# Nanobody variants against an archaeal peptidylprolyl isomerase

Target, an archaeal peptidylprolyl isomerase: MPMRIPGRYAHARHILVGSKSEAQAILNEITNARKPLRMFKKMARDYSKCPTAEKKGDLGEFHERQMDPAFSRQVWAQELESCDCFIKTRFGFHLIWVHSRDD

Starting nanobody, numbered sequentially along the chain: EVQLVESGGGLVQAGGSLRLFCAASGFTVSLQPMSWLRQAPGKRREWVALITLSGLTLYADSVKDRFTISRDNAKNTVSLQMNSLKPEDTAIYFCARAELMFPMSREEDYKYWGQGTQVTVSS

Backbone model:
């Protein structure tokens, strides 16, 4: 088995867009959907500027230090299996869906 | 000390195939996201492919379905299989360690680089 770096790991998806207005529009679609995760995946595939759009936003498992600090703070703060906000990083605006995390 | 050494470059005819290798030392490749980037003459380095910790693979649109990134954890290497090569694929290819998990198409997002290996595709 591969050795793990000390610290916390999470599995999450994200949608990266260039503007606050795009992020808000996508957030509205997700929060109004009957199946928010399915809508999150669709929005990621259709609108995310990150190459992970091809995988419906899936980042796989990652270490807390492998992400922008604001991104990681949000991953460890928000409710699992939901998306009710977006955050800004130096890369743009992110909507995040956390499937699991250590802690 | 982190070191990355690319190999396997060369001259190949259009339509041909080539496999690049990246030997890593000073860290474990399975614990870091690893990328290939390339620099064509007169251009900035552009992102080509990434493999994540979980084994998810991502590709630039220009190489999708022709290139395959993989890693060998026992040998601590990353490789890039390049098929159906085009003259536009001519570039110096670099192995790089991604510092962040949402890989961006920007070279400034990478801190650790190899020396590069030249790939030349003749028409």
């Amino acid at each position: 088995m591969p050795m793990r770096i000390p610290g916390r790991y999470a599995h999450a998806r994200h949608i990266l867009v260039g503007s606050k207005s795009e992020a808000q529009a996508i957030l509205n679609e997700i929060t109004n959907a009957r199946k928010p995760l399915r809508m999150f995946k669709k929005m990621a595939r259709d609108y995310s500027k990150c190459p992970t759009a091809e995988k419906k936003g899936d980042l796989g498992e990652f270490h807390e230090r492998q992400m922008d600090p604001a991104f990681s703070r949000q991953v460890w703060a928000q409710e699992l299996e939901s998306c009710d906000c977006f955050i800004k990083t130096r890369f743009g605006f992110h909507l995040i869906w956390v499937h699991s995390r250590d802690d | 000390e982190v070191q990355l050494v690319e190999s396997g470059g060369g001259l190949v005819q259009a339509g041909g195939s080539l496999r690049l290798f990246c030997a890593a030392s000073g860290f474990t490749v399975s614990l870091q996201p690893m990328s290939w980037l390339r620099q064509a003459p007169g251009k900035r380095r552009e992102w080509v492919a990434l493999i994540t910790l979980s084994g998810l693979t991502l590709y630039a649109d220009s190489v999708k379905d022709r290139f395959t990134i993989s890693r060998d954890n026992a040998k601590n290497t990353v490789s890039l299989q390049m098929n159906s090569l085009k003259p536009e694929d001519t570039a110096i290819y670099f192995c790089a360690r991604a510092e962040l998990m949402f890989p961006m198409s920007r070279e400034e997002d990478y801190k650790y680089w190899g020396q590069g290996t030249q790939v030349t595709v003749s028409s």

All structures and outcomes described here are computed predictions that no experiment has verified.

1. Incorporating p.Ser54Lys is predicted to reduce affinity sharply relative to the starting design, which remains the incumbent. Ser54, in the binder's CDR2 loop, only brushes target Gly60 and Glu61, and the mutant cannot be placed reliably on the target. A lysine near a glutamate might suggest a salt bridge, but the long side chain may simply lack room.

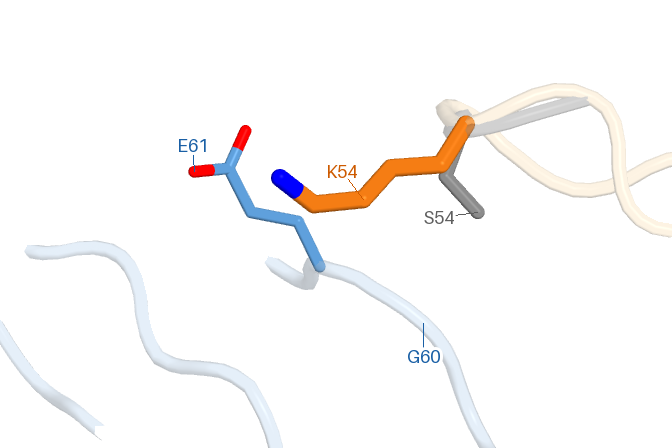
The p.Ser54Lys edit overlaid on the incumbent's pose, with the old side chain in gray, the new one in orange, and target Gly60 and Glu61 in blue. In every panel, a dashed line is a polar contact in that particular model; the text counts only contacts that most of the models share.

2. The pair p.Leu58Val/p.Phe102Gly is predicted to render the binder less potent. In the incumbent, CDR2 Leu58 rests on target Pro51 and Thr52, while CDR3 Phe102 nestles among target His14, Met67, Phe71, Phe91 and His94. The mutant has no dependable pose. Emptying that largely aromatic pocket is a plausible cause, though the shorter side chain at 58 may contribute.

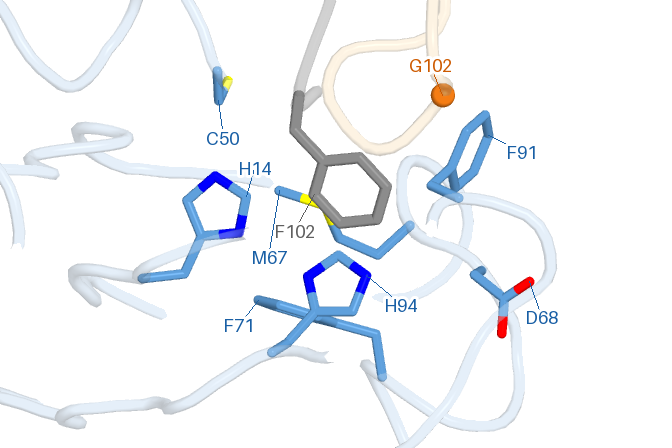
The p.Phe102Gly edit overlaid on the incumbent's pose, among target His14, Met67, Phe71, Phe91 and His94.

3. For p.Ser54Gly, the predicted effect on binding is neutral, and the incumbent stays. Gly54 still grazes target Glu61, although the light touch on Gly60 disappears and binder Leu100 stops packing against target Gln66. The serine hydroxyl therefore seems to contribute little.

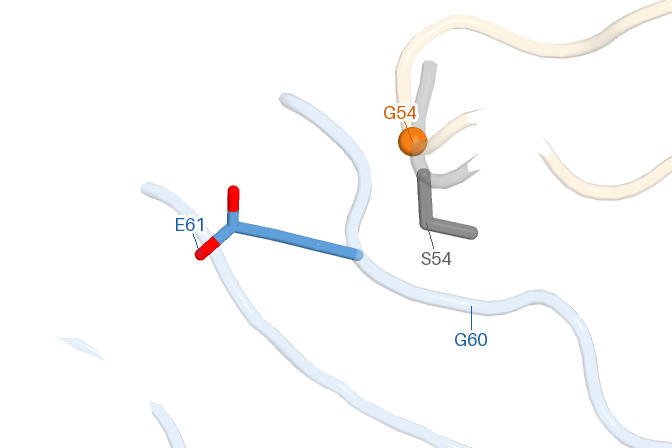
The p.Ser54Gly edit beside target Gly60 and Glu61.

4. Incorporating p.Phe102His is expected to reduce affinity, so Phe102 stays. Histidine offers a ring to the pocket around target Met67, Phe71 and Phe91, but it is smaller and more polar, and no trustworthy pose emerges. This single edit suggests that the pocket needs hydrophobic bulk as well as a flat ring.

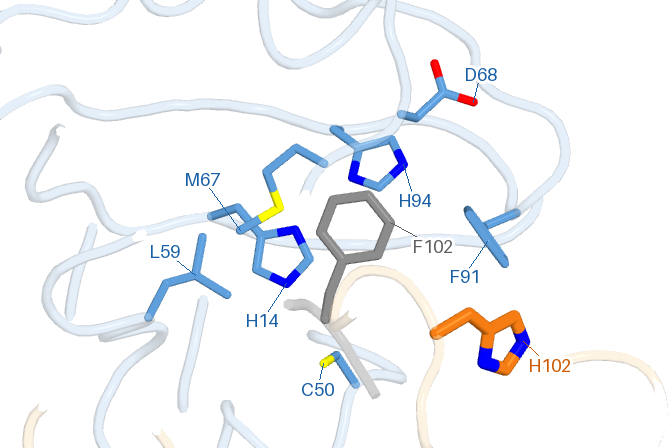
The p.Phe102His edit overlaid on the incumbent's pose, among target His14, Met67, Phe91 and His94.

5. The pair p.Leu100Asp/p.Met101Lys renders the binder far less potent in the prediction and is dropped. In the incumbent's CDR3, Leu100 lies against target Gln66, Met67 and Phe91. Its neighbor Met101 also meets Met67 and forms a backbone-to-backbone hydrogen bond with Gln66. The mutant's placement is uncertain, but burying two charges on this mostly nonpolar surface would probably be costly, because both must shed water.

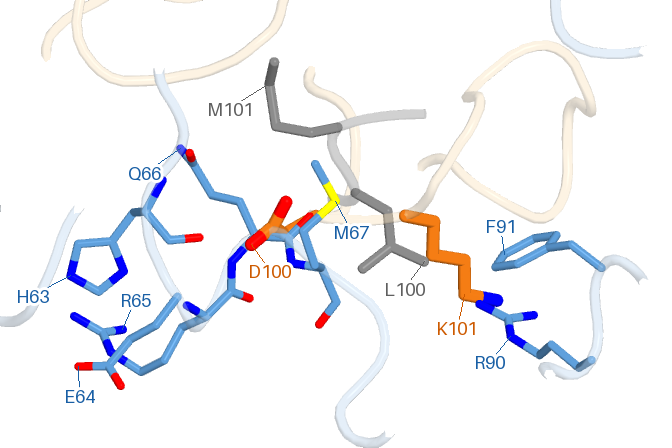
The p.Leu100Asp/p.Met101Lys edits overlaid on the incumbent's pose, near target Gln66, Met67 and Phe91.

6. For p.Gln32Tyr/p.Glu99Gln, the predicted effect on binding is favorable, and this mutant becomes the incumbent. In CDR1, Gln32 only skims target Ile5 and Gln66, whereas Tyr32 packs against Ile5. In CDR3, residue 99 stays in faint contact with target Arg65 and Gln66. Binder Pro103 takes over from Leu58 on target Pro51, and binder Leu100 loses its packing on target Gln66. An aromatic ring against isoleucine could explain the gain, but its effect cannot be separated from removing the charge at 99.

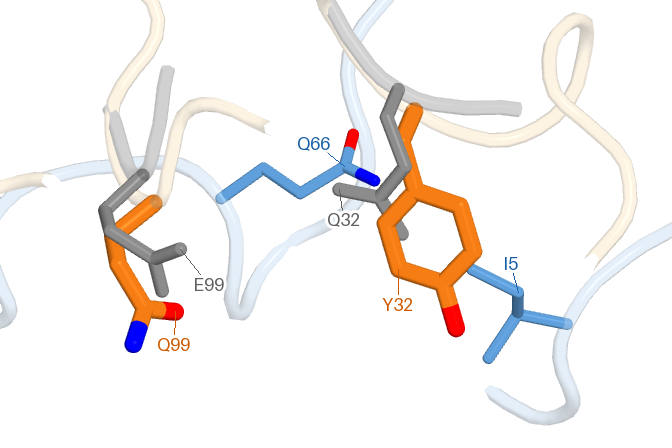
The p.Gln32Tyr/p.Glu99Gln edits with target Ile5 and Gln66.

7. Incorporating p.Leu100Ser/p.Met101Gly is predicted to reduce affinity greatly, leaving the incumbent in place. There, binder Leu100 covers target Met67 and Phe91, and binder Met101 covers target Phe62, Gln66 and Met67. The mutant finds no convincing pose. It gives up much nonpolar surface, and glycine may also loosen the backbone that hydrogen-bonds to Gln66.

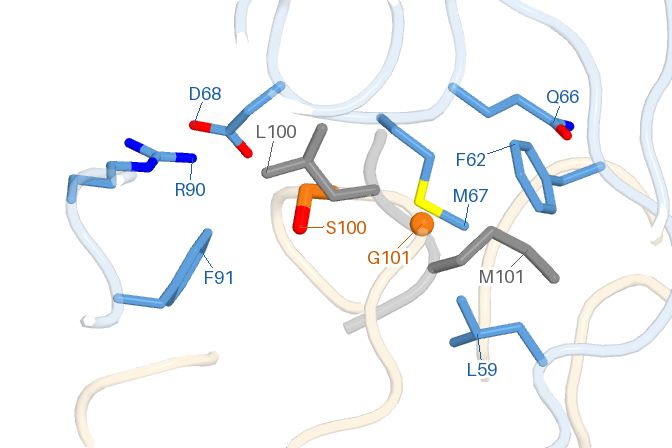
The p.Leu100Ser/p.Met101Gly edits with target Phe62, Gln66, Met67 and Phe91.

8. The edit p.Ser54Pro is expected to render the binder much less potent and is not kept. Serine's light contact with target Gly60 and Glu61 hardly explains such a loss, and the mutant gives no reliable pose to inspect. Since glycine is tolerated here while lysine and proline are not, the position probably needs a small residue that leaves the backbone unconstrained.

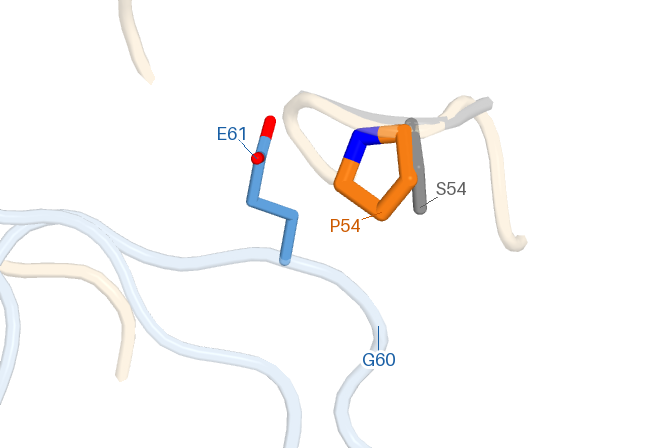
The p.Ser54Pro edit overlaid on the incumbent's pose, beside target Gly60 and Glu61.

9. For p.Leu31Asp/p.Thr57Ile, the computed effect on binding is unfavorable, and the incumbent stands. CDR1 Leu31 packs against target Met3 and Ile5. Aspartate keeps Ile5 and the backbone hydrogen bond to target Gln66 but loses Met3, while CDR2 residue 57 grazes target Lys55 either way. Binder Leu53 and Met104 also lose their packing on target Gln66 and Pro51, respectively. A carboxylate likely suits the greasy Met3 and Ile5 patch poorly, though neither edit is tested alone.

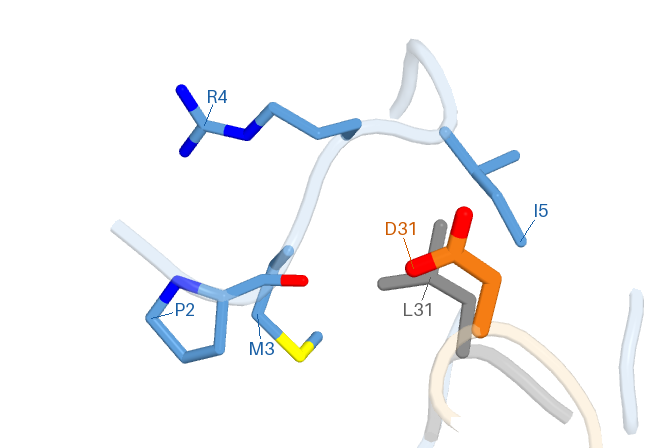
The p.Leu31Asp edit with target Pro2, Met3, Arg4 and Ile5.

10. Incorporating p.Leu53Pro/p.Met104Gly is predicted to boost affinity, and both edits carry forward. CDR2 Leu53 lies on target Tyr9 and Gln66, whereas proline scarcely reaches Gln66. CDR3 Met104 lies on target Lys49, Cys50 and Pro51, whereas glycine makes no lasting contact. Elsewhere, however, binder Leu58 regains target Pro51, and binder Leu100 picks up target Gln66 and Asp68. One or both edits may let the loops settle better, which is a reason to look beyond the edited residues.

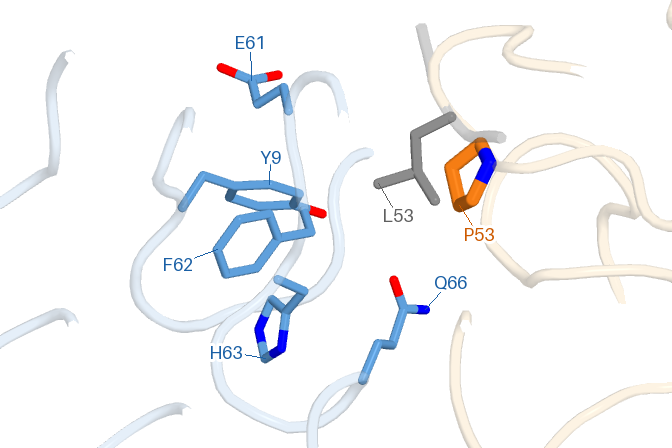
The p.Leu53Pro edit with target Tyr9, Glu61, Phe62, His63 and Gln66.

11. The pair p.Tyr32Asn/p.Tyr59Val renders the binder far less potent in the model, so both tyrosines stay. Tyr32 leans on target Ile5, while CDR2 Tyr59 only brushes target Pro51. The mutant cannot be positioned with confidence. Losing the ring on Ile5 may matter, but the starting design manages with glutamine at 32, so Tyr59 may also help support the binder's own structure.

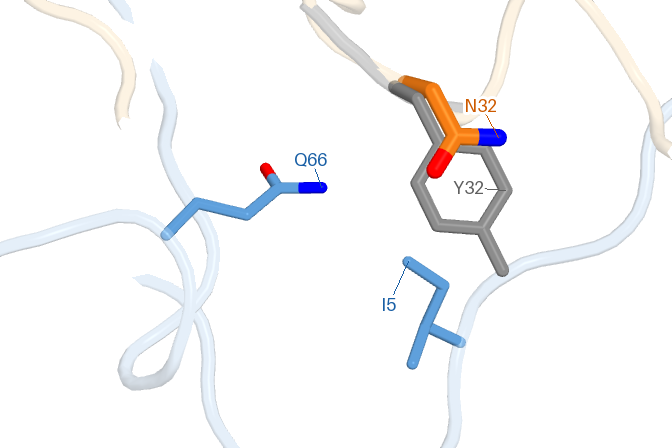
The p.Tyr32Asn edit overlaid on the incumbent's pose, near target Ile5 and Gln66.

12. For p.Ser30Gly, the expected effect on binding is neutral, and the incumbent keeps its serine. This CDR1 residue loses a marginal contact with target Pro2, while binder Leu31 gains packing on target Arg4. The side chain at 30 appears to be peripheral.

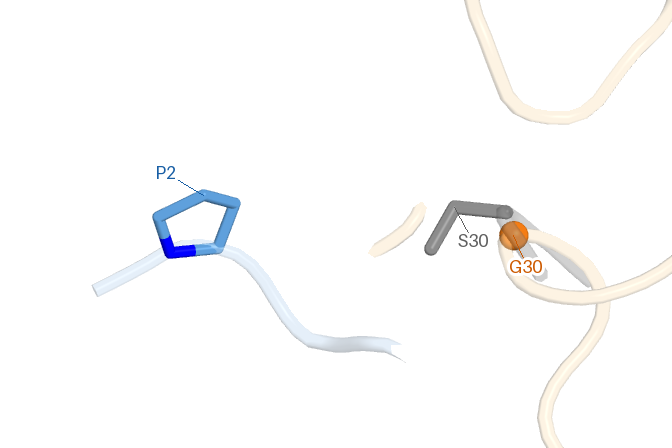
The p.Ser30Gly edit beside target Pro2.

13. Incorporating p.Leu100Asn is predicted to boost affinity, making this mutant the incumbent. Leucine packs against target Gln66, Met67, Asp68 and Phe91. Asparagine gives up Gln66, keeps the others and adds a hydrogen bond to the backbone of Asp68. Its neutral amide is close to leucine in size, so it probably fills the same space while satisfying a polar group. The earlier aspartate and serine both come with edits at 101, so they do not show that position 100 must be nonpolar.

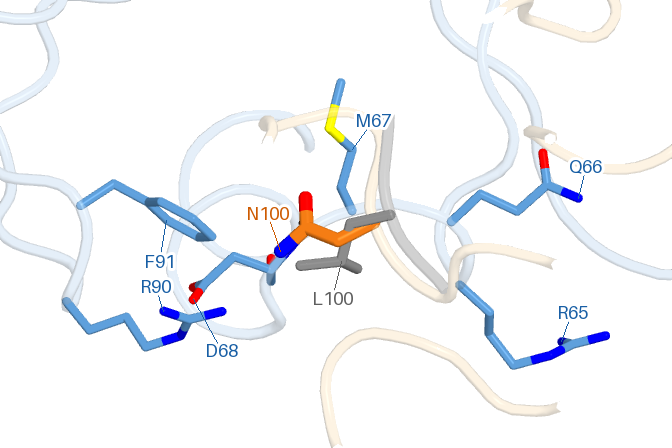
The p.Leu100Asn edit with target Gln66, Met67, Asp68 and Phe91.

14. The pair p.Leu58Thr/p.Met101Ser is predicted to render the binder less potent and is set aside. Thr58 holds target Pro51 but lets go of Thr52. Ser101 keeps the backbone hydrogen bond with target Gln66 and the contact with Met67, but lacks methionine's reach to target Leu59 and Phe62. Binder Phe102 picks up Leu59, while binder Asn100 loses target Phe91. The hydrogen bond apparently cannot make up for reduced nonpolar packing, though either edit could be responsible.

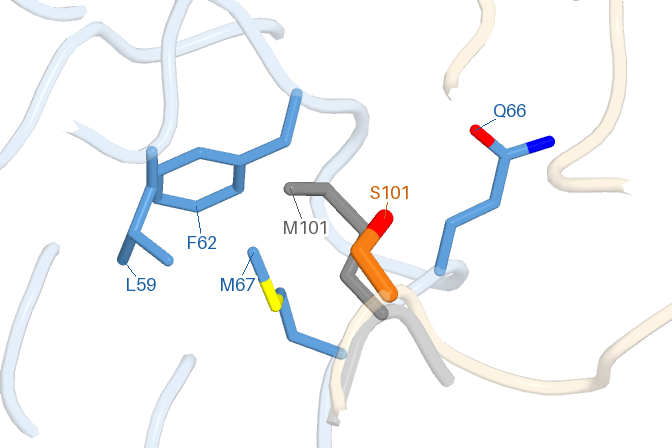
The p.Met101Ser edit with target Leu59, Phe62, Gln66 and Met67.

15. For p.Leu56Trp/p.Asp109Tyr, the predicted effect on binding is strongly unfavorable, and the incumbent remains. CDR2 Leu56 fits against target Lys55 and Leu59, and CDR3 Asp109 forms a salt bridge with target Arg90. No credible pose results for the mutant. Tryptophan may be too bulky, and tyrosine cannot supply the negative charge, but their shares of the loss are unknown.

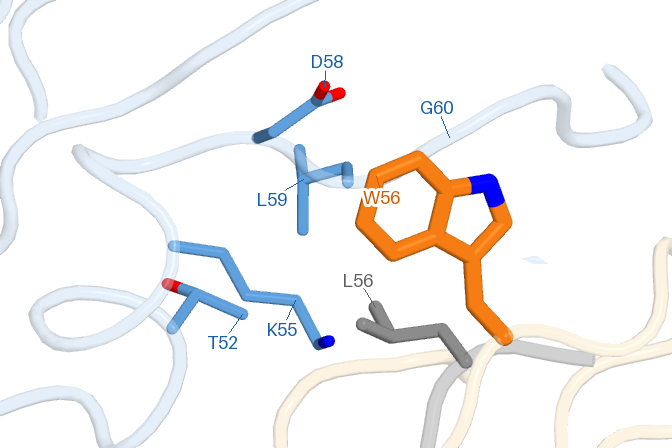
The p.Leu56Trp edit with target Thr52, Lys55, Asp58, Leu59 and Gly60.

16. Incorporating p.Pro33Asn/p.Gln99Glu is expected to reduce affinity severely, and neither edit is kept. CDR1 Pro33 sits against target Gln66, while binder Gln99 lightly touches target Arg65, Gln66 and Met67. The mutant's pose is unresolved. Because the starting design accommodates Glu99, losing proline's packing and rigidity is a reasonable suspect, although the restored charge may also count.

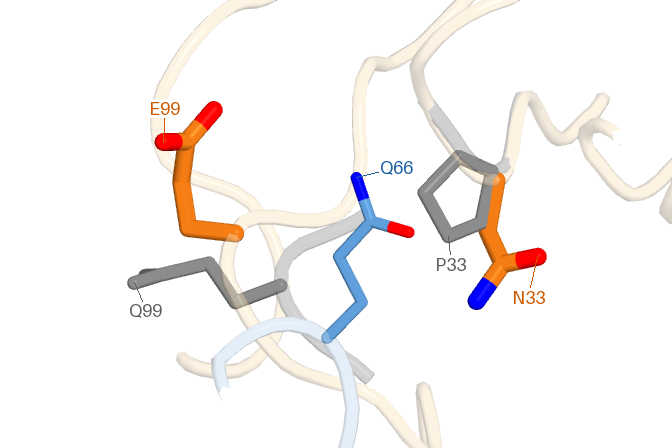
The p.Pro33Asn/p.Gln99Glu edits overlaid on the incumbent's pose, beside target Gln66.

The best design overall is mutant 13, which carries p.Gln32Tyr/p.Leu53Pro/p.Glu99Gln/p.Leu100Asn/p.Met104Gly. Its interface is modelled with confidence, and it is predicted to bind far better than the start.

Final sequence: EVQLVESGGGLVQAGGSLRLFCAASGFTVSLYPMSWLRQAPGKRREWVALITPSGLTLYADSVKDRFTISRDNAKNTVSLQMNSLKPEDTAIYFCARAQNMFPGSREEDYKYWGQGTQVTVSS

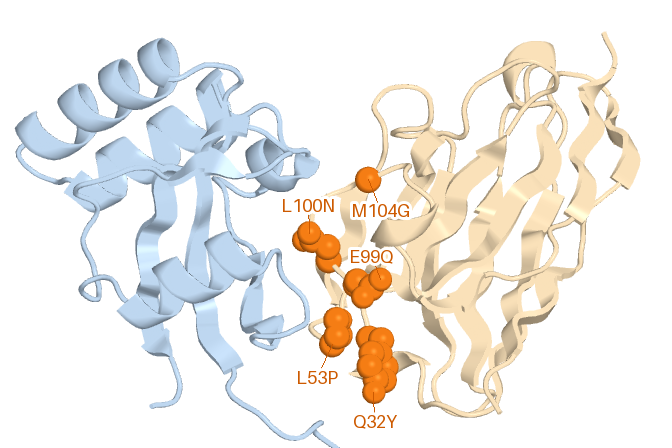
The whole final complex, with the target in pale blue, the binder in pale orange and the side chains that differ from the start as orange spheres.

Against this target, the predictions favor an interface centered on CDR3. Binder position 102 suits a hydrophobic aromatic ring in the pocket of target His14, Met67, Phe71, Phe91 and His94. Position 101 suits a long nonpolar side chain that reaches target Leu59 and Phe62 while its backbone bonds to Gln66. At 100, asparagine is preferred to leucine, probably for its hydrogen bond to target Asp68.

Around that core, the favored design places Leu31 and Tyr32 on target Ile5, Pro33 on target Gln66, and Leu56 on target Lys55 and Leu59. Binder Trp47, Leu58 and Pro103 gather around target Pro51, and binder Lys64 and Asp109 form salt bridges with target Glu54 and Arg90, respectively. Pro53 with Gly104, and Tyr32 with Gln99, are supported only as pairs.

The predictions tolerate glycine at binder positions 30 and 54, but disfavor lysine or proline at 54 and histidine at 102. With less certainty, because the edits come in pairs, they also argue against charge at 31, 100 or 101, smaller side chains at 32, 58, 59, 101 or 102, extra bulk at 56, and the loss of Pro33 or Asp109.